Scientist: The target is the FBA_2 domain-containing protein from Caenorhabditis tropicalis.

Target sequence: MVVDDLVVSKVYPHPIDNKFYESIQVRNSLTFDFISFMDPESPVFSINHICFHGSKWVTKDHLLKFRGRSIAIQGADSIRTDEVIEFIDNWLNGSNTKLEFMCIISHKKPSIVFNKKEIVERFNVFPWDPKKRGARFNCIQTMGMSSLIDPLDCTQGMDIERKSDGMLATIMMEDFHFRFYIDPITTT

Starting minibinder: MIKITLVTKEKDPDFDKLRRLIKRSDLEIRGRKTPNDEYILIFYDEKKNIAYIFFVLESQIKIEE

Modelled complex:
Amino acid sequence: MVVDDLVVSKVYPHPIDNKFYESIQVRNSLTFDFISFMDPESPVFSINHICFHGSKWVTKDHLLKFRGRSIAIQGADSIRTDEVIEFIDNWLNGSNTKLEFMCIISHKKPSIVFNKKEIVERFNVFPWDPKKRGARFNCIQTMGMSSLIDPLDCTQGMDIERKSDGMLATIMMEDFHFRFYIDPITTT
Amino acid sequence: MIKITLVTKEKDPDFDKLRRLIKRSDLEIRGRKTPNDEYILIFYDEKKNIAYIFFVLESQIKIEE
């Protein structure tokens, strides 16, 4: 079975056989409402747009091995400041030109999950420069996240530049939200 | 033609998405059992090329072919 978009849900709390959807080729987007553990090497992490809800099993390895364009994760309580620092380091030191968007939303209130000061101290970030990028991030499509992405005001974000190719990313960070936007840069 | 009936009468919010999909006459419906007393229900929107997959317990539904 070949589909553009796949939405996977369950109405009970016990594990699902992760191999079921290996017979389904997904060309565009995958949304999971509630699912059991998946290996970071799964073909799921090669799908262009993925969105996970209630995904407490997600680790930094899932972020580092994501091979698609956009990923959004709600309820990933094991991802904190240290994990996103490692993701940012990996992006800065790598050659990933496919990634456009990452969003991680924690449900662990009232504790602060993401510490903006640690990012500012660790990385060379700078405020929005209108000569380098536009004010808004325009993601073409993300299942489950479209209302949060299109159009997104990025004027208050922290910018970071990958020196290997000049690619800009914008970090929008709050106590329970980490968002990482990569503007497509056309180069000749 | 596959007909799916929820066994429980409870107003469980987790079933609301499934109830809405069951009512859509524009979806192609497929179902199969697993060895673990589960049904995998596939609702296919051919026009949009979207699939909705629901994992349910065998005890929660009745399938009539």

Colleague: Every structure and outcome here is computed by a predictive model rather than measured.

Scientist: What is the net effect on binding of changing the binder's alanine 51 to leucine and phenylalanine 54 to isoleucine?

Colleague: A predicted loss. Both sit on the binder's fourth strand, which pairs with a target strand. Position 51 loses its backbone hydrogen bond to target Asp5, and position 54 its contact with target Val11. Binder Asn49 also loses its bonds to target Asp4, so the pairing may be fraying.

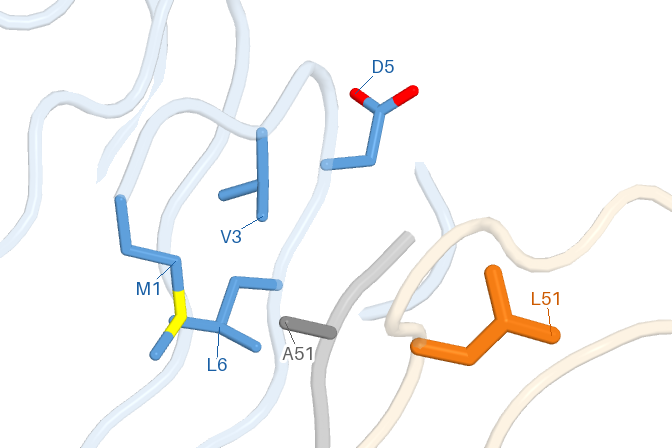
Alanine 51 to leucine near target Val3, Asp5 and Leu6, with the old side chain gray, the new orange and target residues blue. Here and below, any dashes link polar atoms that lie close in one sampled model; the description keeps to bonds found in a majority of the models.

Scientist: Do alanine 51 to isoleucine and tyrosine 52 to phenylalanine make a weaker or stronger partner?

Colleague: Weaker, the model suggests. Ile51 adds packing against target Met1, Val3 and Leu6, and Phe52 keeps target Val7 while reaching Met145. Binder Phe54 slips off target Val11, but the contacts don't clearly explain the loss.

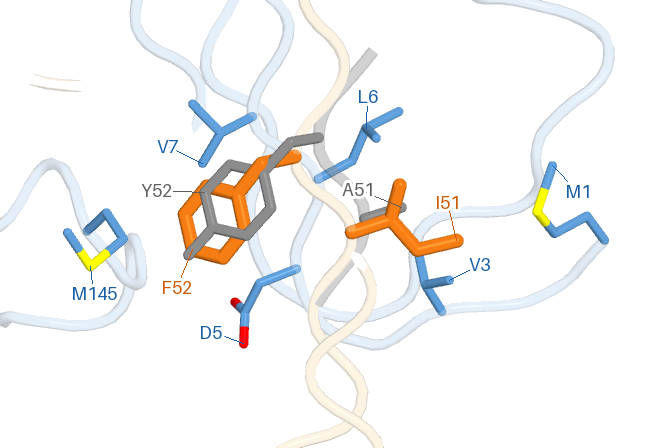
Alanine 51 to isoleucine and tyrosine 52 to phenylalanine near target Val3, Leu6, Val7 and Met145.

Scientist: Is the target bound less tightly after phenylalanine 15 to leucine and asparagine 49 to valine?

Colleague: Yes, far less tightly in the prediction, with no reliable placement of the binder. Phe15, in the first helix, originally rests on target Val11, while Asn49 bonds to target Asp4 and Asp5. Valine's side chain cannot hydrogen-bond, which may matter, though either substitution could be responsible.

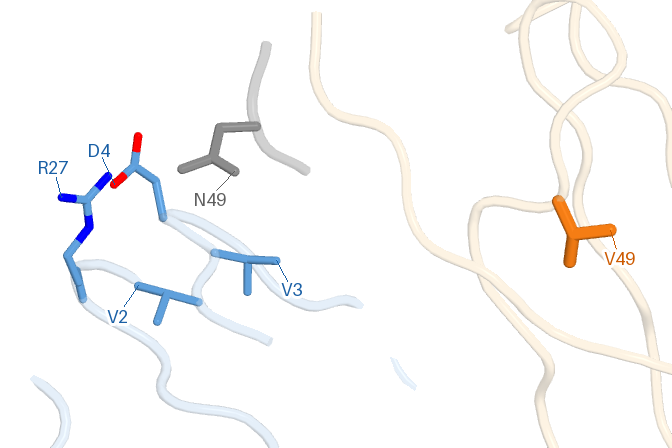
Asparagine 49 to valine, overlaid on the earlier pose, near target Val3 and Asp4.

Scientist: What is the net effect of phenylalanine 55 to isoleucine with leucine 57 to alanine?

Colleague: Essentially none is predicted. On the pairing strand, Ile55 gives up the ring's contacts with target Val8, Tyr12 and Phe20, but touches Lys10 and Ile16 and keeps both backbone bonds. Ala57 still reaches target Tyr12.

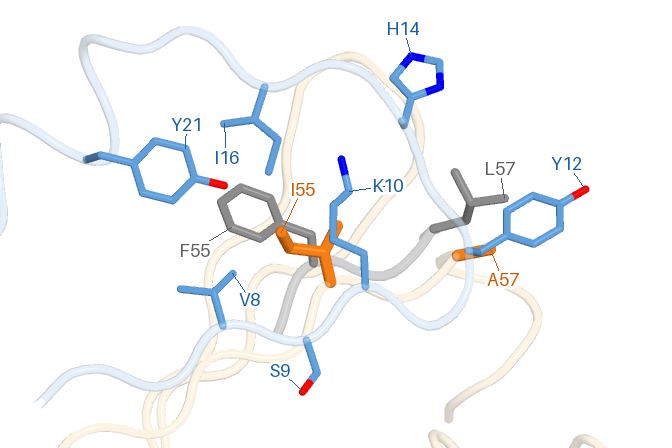
Phenylalanine 55 to isoleucine and leucine 57 to alanine near target Val8, Tyr12 and Ile16.

Scientist: Is the variant with glutamate 38 to arginine and phenylalanine 55 to tryptophan weaker or stronger?

Colleague: Neither, as modelled. On the third strand, Arg38 replaces hydrogen bonds to target Tyr12 and His14 with packing. Trp55 reaches target Tyr21 but loses its backbone bonds to Ser9 and Val11, so gains and losses may cancel.

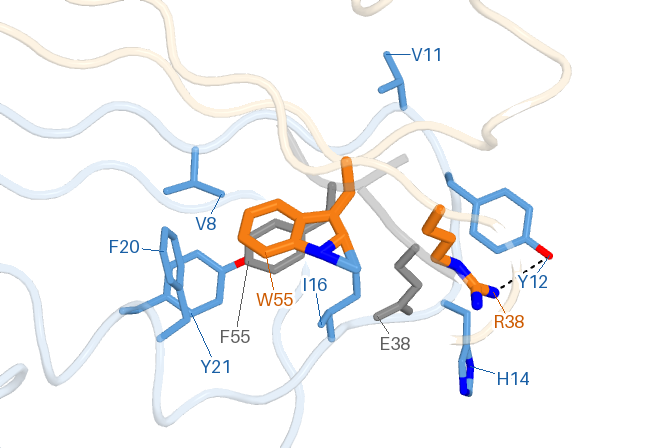
Glutamate 38 to arginine and phenylalanine 55 to tryptophan near target Tyr12, His14 and Tyr21.

Scientist: Does binding loosen after asparagine 49 to phenylalanine and phenylalanine 54 to serine?

Colleague: Yes, it is predicted to loosen greatly, and the binder's position becomes uncertain. A hydrophobic residue at 49 again removes a polar partner for target Asp4, although serine also strips away the ring covering target Ser9 and Val11.

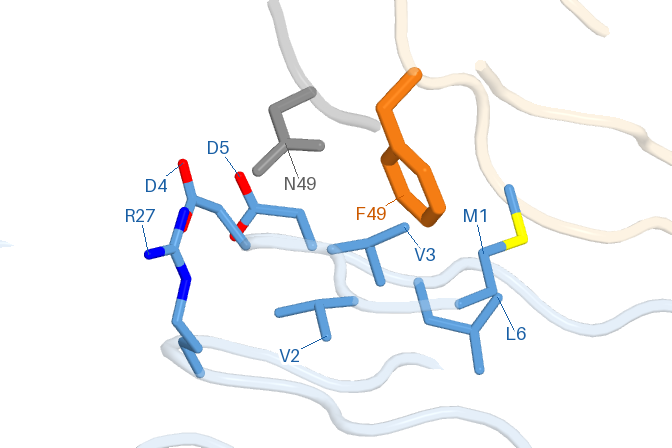
Asparagine 49 to phenylalanine, overlaid on the earlier pose, near target Asp4 and Arg27.

Scientist: What comes of aspartate 14 to glycine with leucine 57 to tyrosine?

Colleague: No net change in computed binding. In the helix, Gly14 only grazes target Val11, which the aspartate packs against. Tyr57 keeps target Tyr12 and adds His14, while binder Phe55 loses Tyr12.

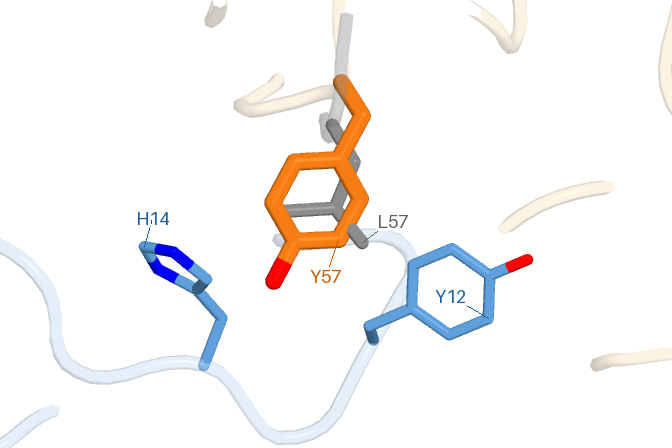
Leucine 57 to tyrosine beside target Tyr12 and His14.

Scientist: Do isoleucine 40 to phenylalanine and asparagine 49 to serine weaken or strengthen the pairing?

Colleague: Neither, by prediction. Phe40, on the third strand, meets target Phe20 just as isoleucine does. Ser49 preserves the backbone bonds to target Asp4 and Asp5 and adds a hydrogen bond to Arg27. That suggests a small polar residue suits this charged spot.

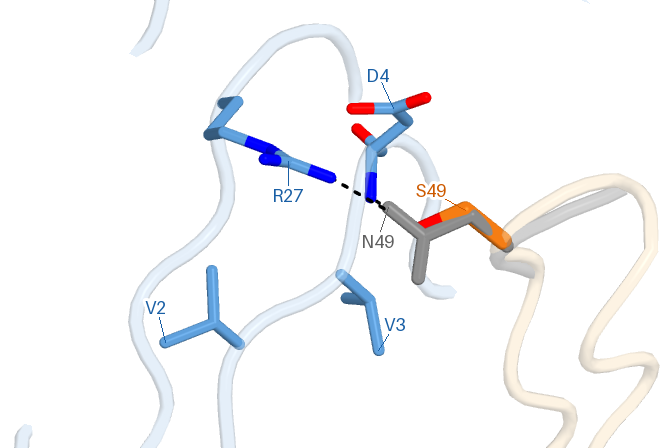
Asparagine 49 to serine near target Asp4 and Arg27.

Scientist: Is the target held less tightly after tyrosine 44 to tryptophan and phenylalanine 55 to leucine?

Colleague: Yes, less tightly in the model. Trp44, on the third strand, keeps target Met1 but loses Val3. Leu55 loses target Val8, Phe20 and the backbone bond to Val11. Isoleucine is tolerated there, so losing the ring is probably not the whole explanation.

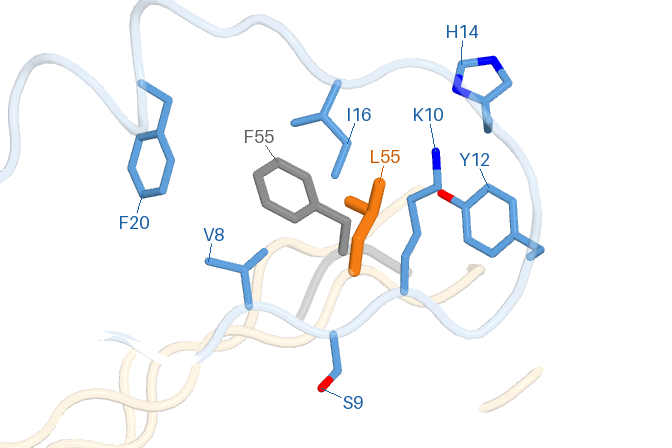
Phenylalanine 55 to leucine near target Val8, Tyr12, Ile16 and Phe20.

Scientist: What is the net effect of arginine 32 to isoleucine and leucine 57 to valine?

Colleague: None to speak of is expected. Arg32, on the second strand, only brushes target Phe20, so little is lost when isoleucine makes no lasting contact. Val57 takes over leucine's packing on target Tyr12.

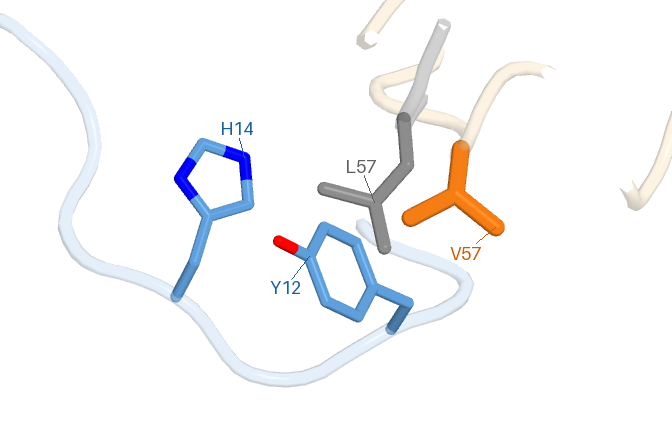
Leucine 57 to valine beside target Tyr12 and His14.

Scientist: Do glutamate 38 to tyrosine and leucine 57 to phenylalanine give a weaker or stronger partner?

Colleague: Neither, according to the prediction. Tyr38 gives up the hydrogen bonds to target Tyr12 and His14 and just skims Pro15, while Phe57 leaves Tyr12. These loop contacts seem dispensable.

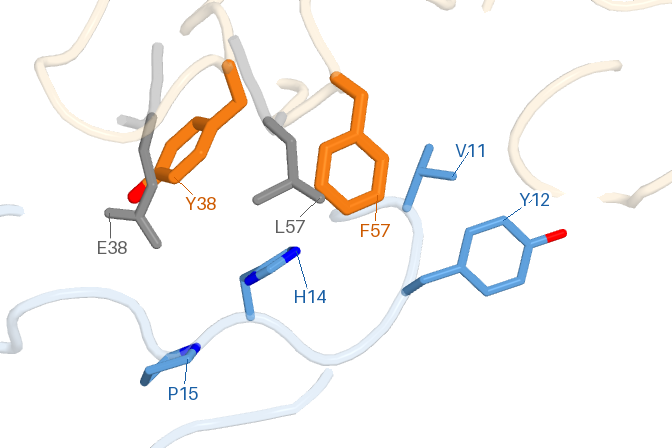
Glutamate 38 to tyrosine and leucine 57 to phenylalanine near target Tyr12, His14 and Pro15.

Scientist: Does the grip slacken after phenylalanine 15 to aspartate and tyrosine 44 to arginine?

Colleague: No, it is modelled as about equally tight. Asp15 hardly meets target Val11, and Arg44 only grazes Met1 and Val3, so neither ring looks essential. That points toward position 49 as the cause of the large loss with Leu15 and Val49, without proving it.

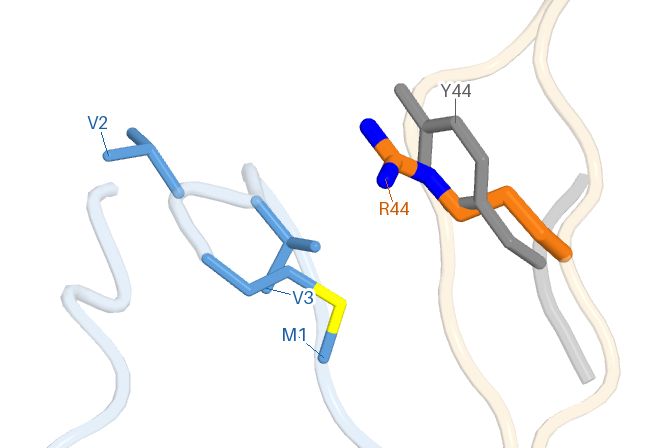
Tyrosine 44 to arginine near target Met1, Val2 and Val3.

Scientist: What is the net effect of aspartate 14 to arginine with alanine 51 to leucine?

Colleague: A predicted gain, and this becomes the working design. The longer Arg14 bonds to the backbone of target Lys10 and packs against Lys10, Val11, Asp33 and Phe34. Leu51 covers the hydrophobic target residues Met1, Val3 and Leu6, this time keeping both backbone bonds. Since Ile51 makes similar contacts in a losing variant, that packing alone cannot claim the credit.

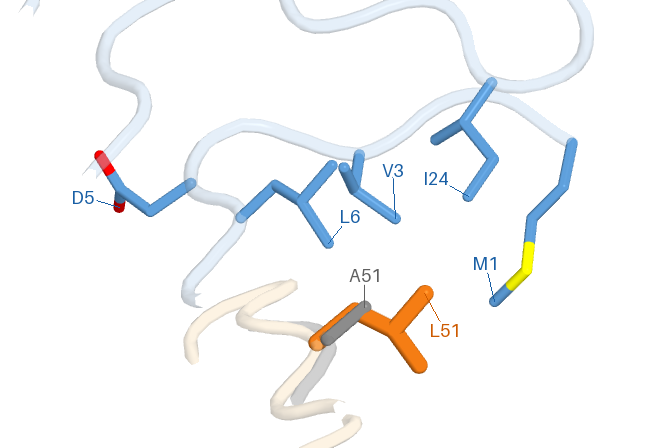
Alanine 51 to leucine near target Met1, Val3 and Leu6.

Scientist: On that background, do isoleucine 42 to leucine and phenylalanine 55 to tyrosine make it weaker or stronger?

Colleague: Stronger, the model indicates, and both carry forward. On the third strand, Leu42 reaches target Phe20, where Ile42 has no persistent contact. Tyr55 trades target Phe20 for Tyr21 while keeping Val8, Lys10, Tyr12 and Ile16. Together they may cover the target's aromatic helix face more fully.

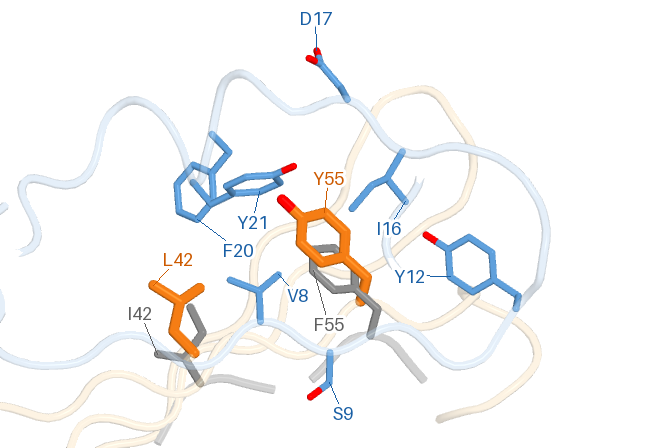
Isoleucine 42 to leucine and phenylalanine 55 to tyrosine near target Ile16, Phe20 and Tyr21.

Scientist: Is the target bound less tightly after isoleucine 53 to valine and phenylalanine 54 to proline?

Colleague: Yes, predicted binding falls. The shorter Val53, in the middle of the pairing strand, touches target Tyr21 but loses Leu6 and Phe20. Pro54 loses target Val11 and scarcely meets Ser9. Proline also lacks a backbone NH and may distort the strand.

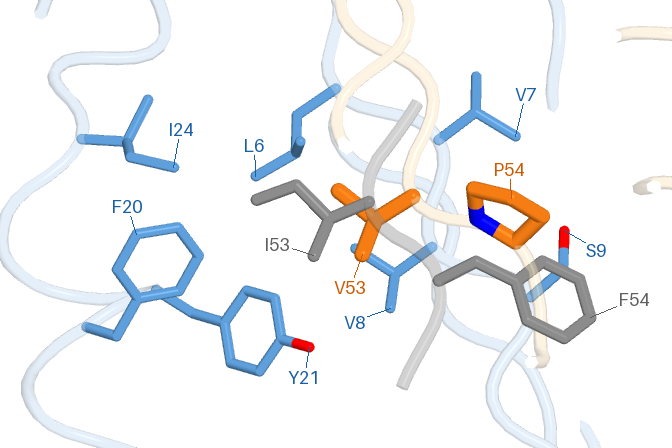
Isoleucine 53 to valine and phenylalanine 54 to proline near target Leu6, Ser9 and Phe20.

Scientist: What is the net effect of glutamate 38 to arginine with phenylalanine 54 to isoleucine?

Colleague: A computed gain, so both join the working design. Arg38 swaps a hydrogen bond to target Tyr12 for one to the Pro15 backbone. Ile54 keeps target Ser9 and leaves Val11, which now bonds to binder Tyr55 and Gln60 and packs against Val56. Each substitution appears earlier without a gain, so context seems to matter.

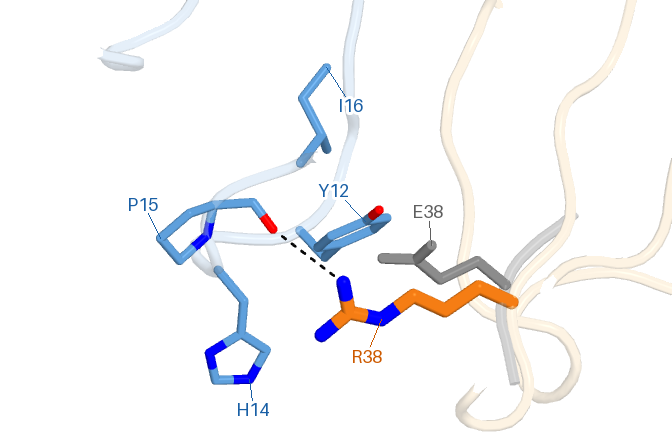
Glutamate 38 to arginine near target Tyr12 and Pro15.

Scientist: Do isoleucine 54 to threonine and leucine 57 to arginine give a weaker or stronger partner?

Colleague: Weaker, as modelled. Thr54 replaces packing on target Ser9 with a hydrogen bond, and Arg57 adds one to target His14. But binder Arg14 and Lys17 lose their bonds to target Val11 and Ser9, so the new polar contacts may merely displace others.

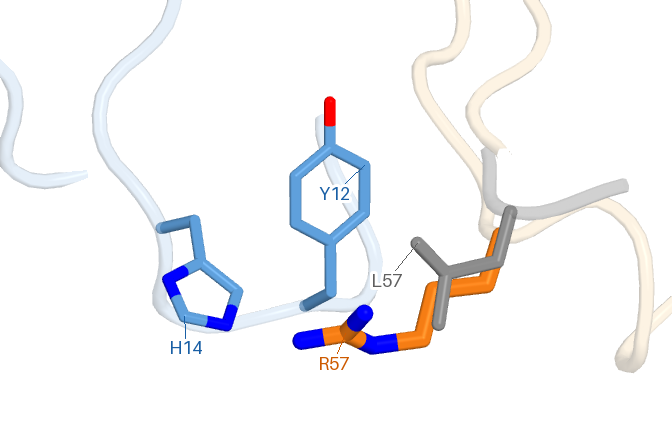
Leucine 57 to arginine beside target Tyr12 and His14.

Scientist: Does binding loosen after arginine 38 to methionine and isoleucine 53 to methionine?

Colleague: No, it is predicted to stay about level, and the working design stands. Met38 keeps target Tyr12 but loses the Pro15 bond. Met53 retains isoleucine's contacts and extends to target Tyr21 and Ile24, perhaps compensating.

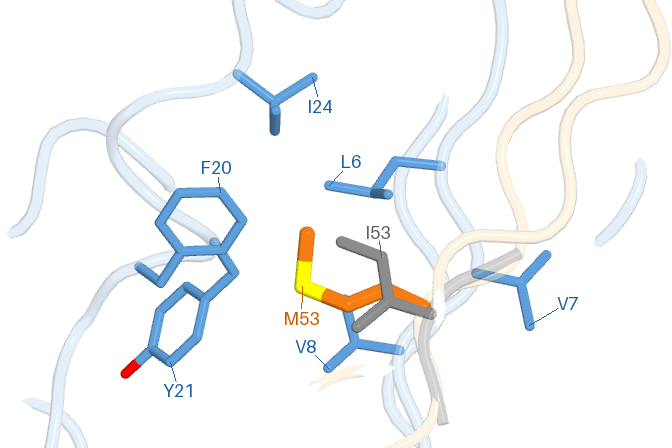
Isoleucine 53 to methionine near target Phe20, Tyr21 and Ile24.

Scientist: Which design is best overall?

Colleague: The one carrying Arg14, Arg38, Leu42, Leu51, Ile54 and Tyr55. It has a confidently modelled interface and is predicted to bind far better than the start.

Final sequence: MIKITLVTKEKDPRFDKLRRLIKRSDLEIRGRKTPNDRYILLFYDEKKNILYIIYVLESQIKIEE

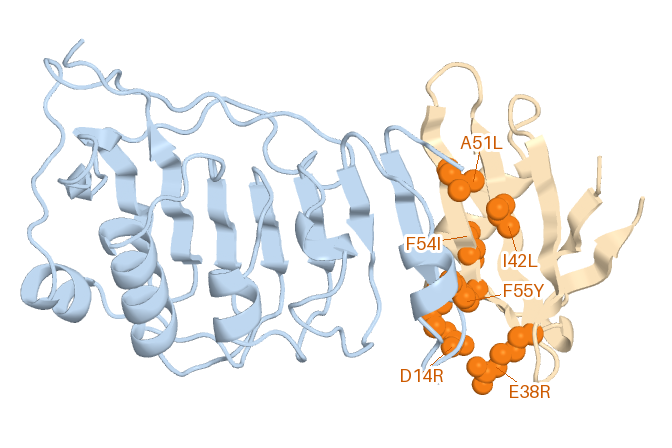
The final complex, with the target pale blue, the binder pale orange and the changed side chains as orange spheres.

Scientist: What does this target want from a binder?

Colleague: The predictions favor a strand, binder positions 49 to 55, paired backbone to backbone with target Asp4 through Val11. They favor asparagine or serine at 49, leucine at 51, isoleucine or methionine at 53, a hydrophobic residue at 54 and tyrosine at 55. Hydrophobic side chains at 40 and 42 cover target Phe20, and arginines at 14 and 38 reach the backbone of the target's loop. Position 57 tolerates many residues.

They disfavor hydrophobic residues at 49, and proline, serine or threonine at 54. Because every step changes two residues, these preferences are inferences that depend on the surrounding sequence.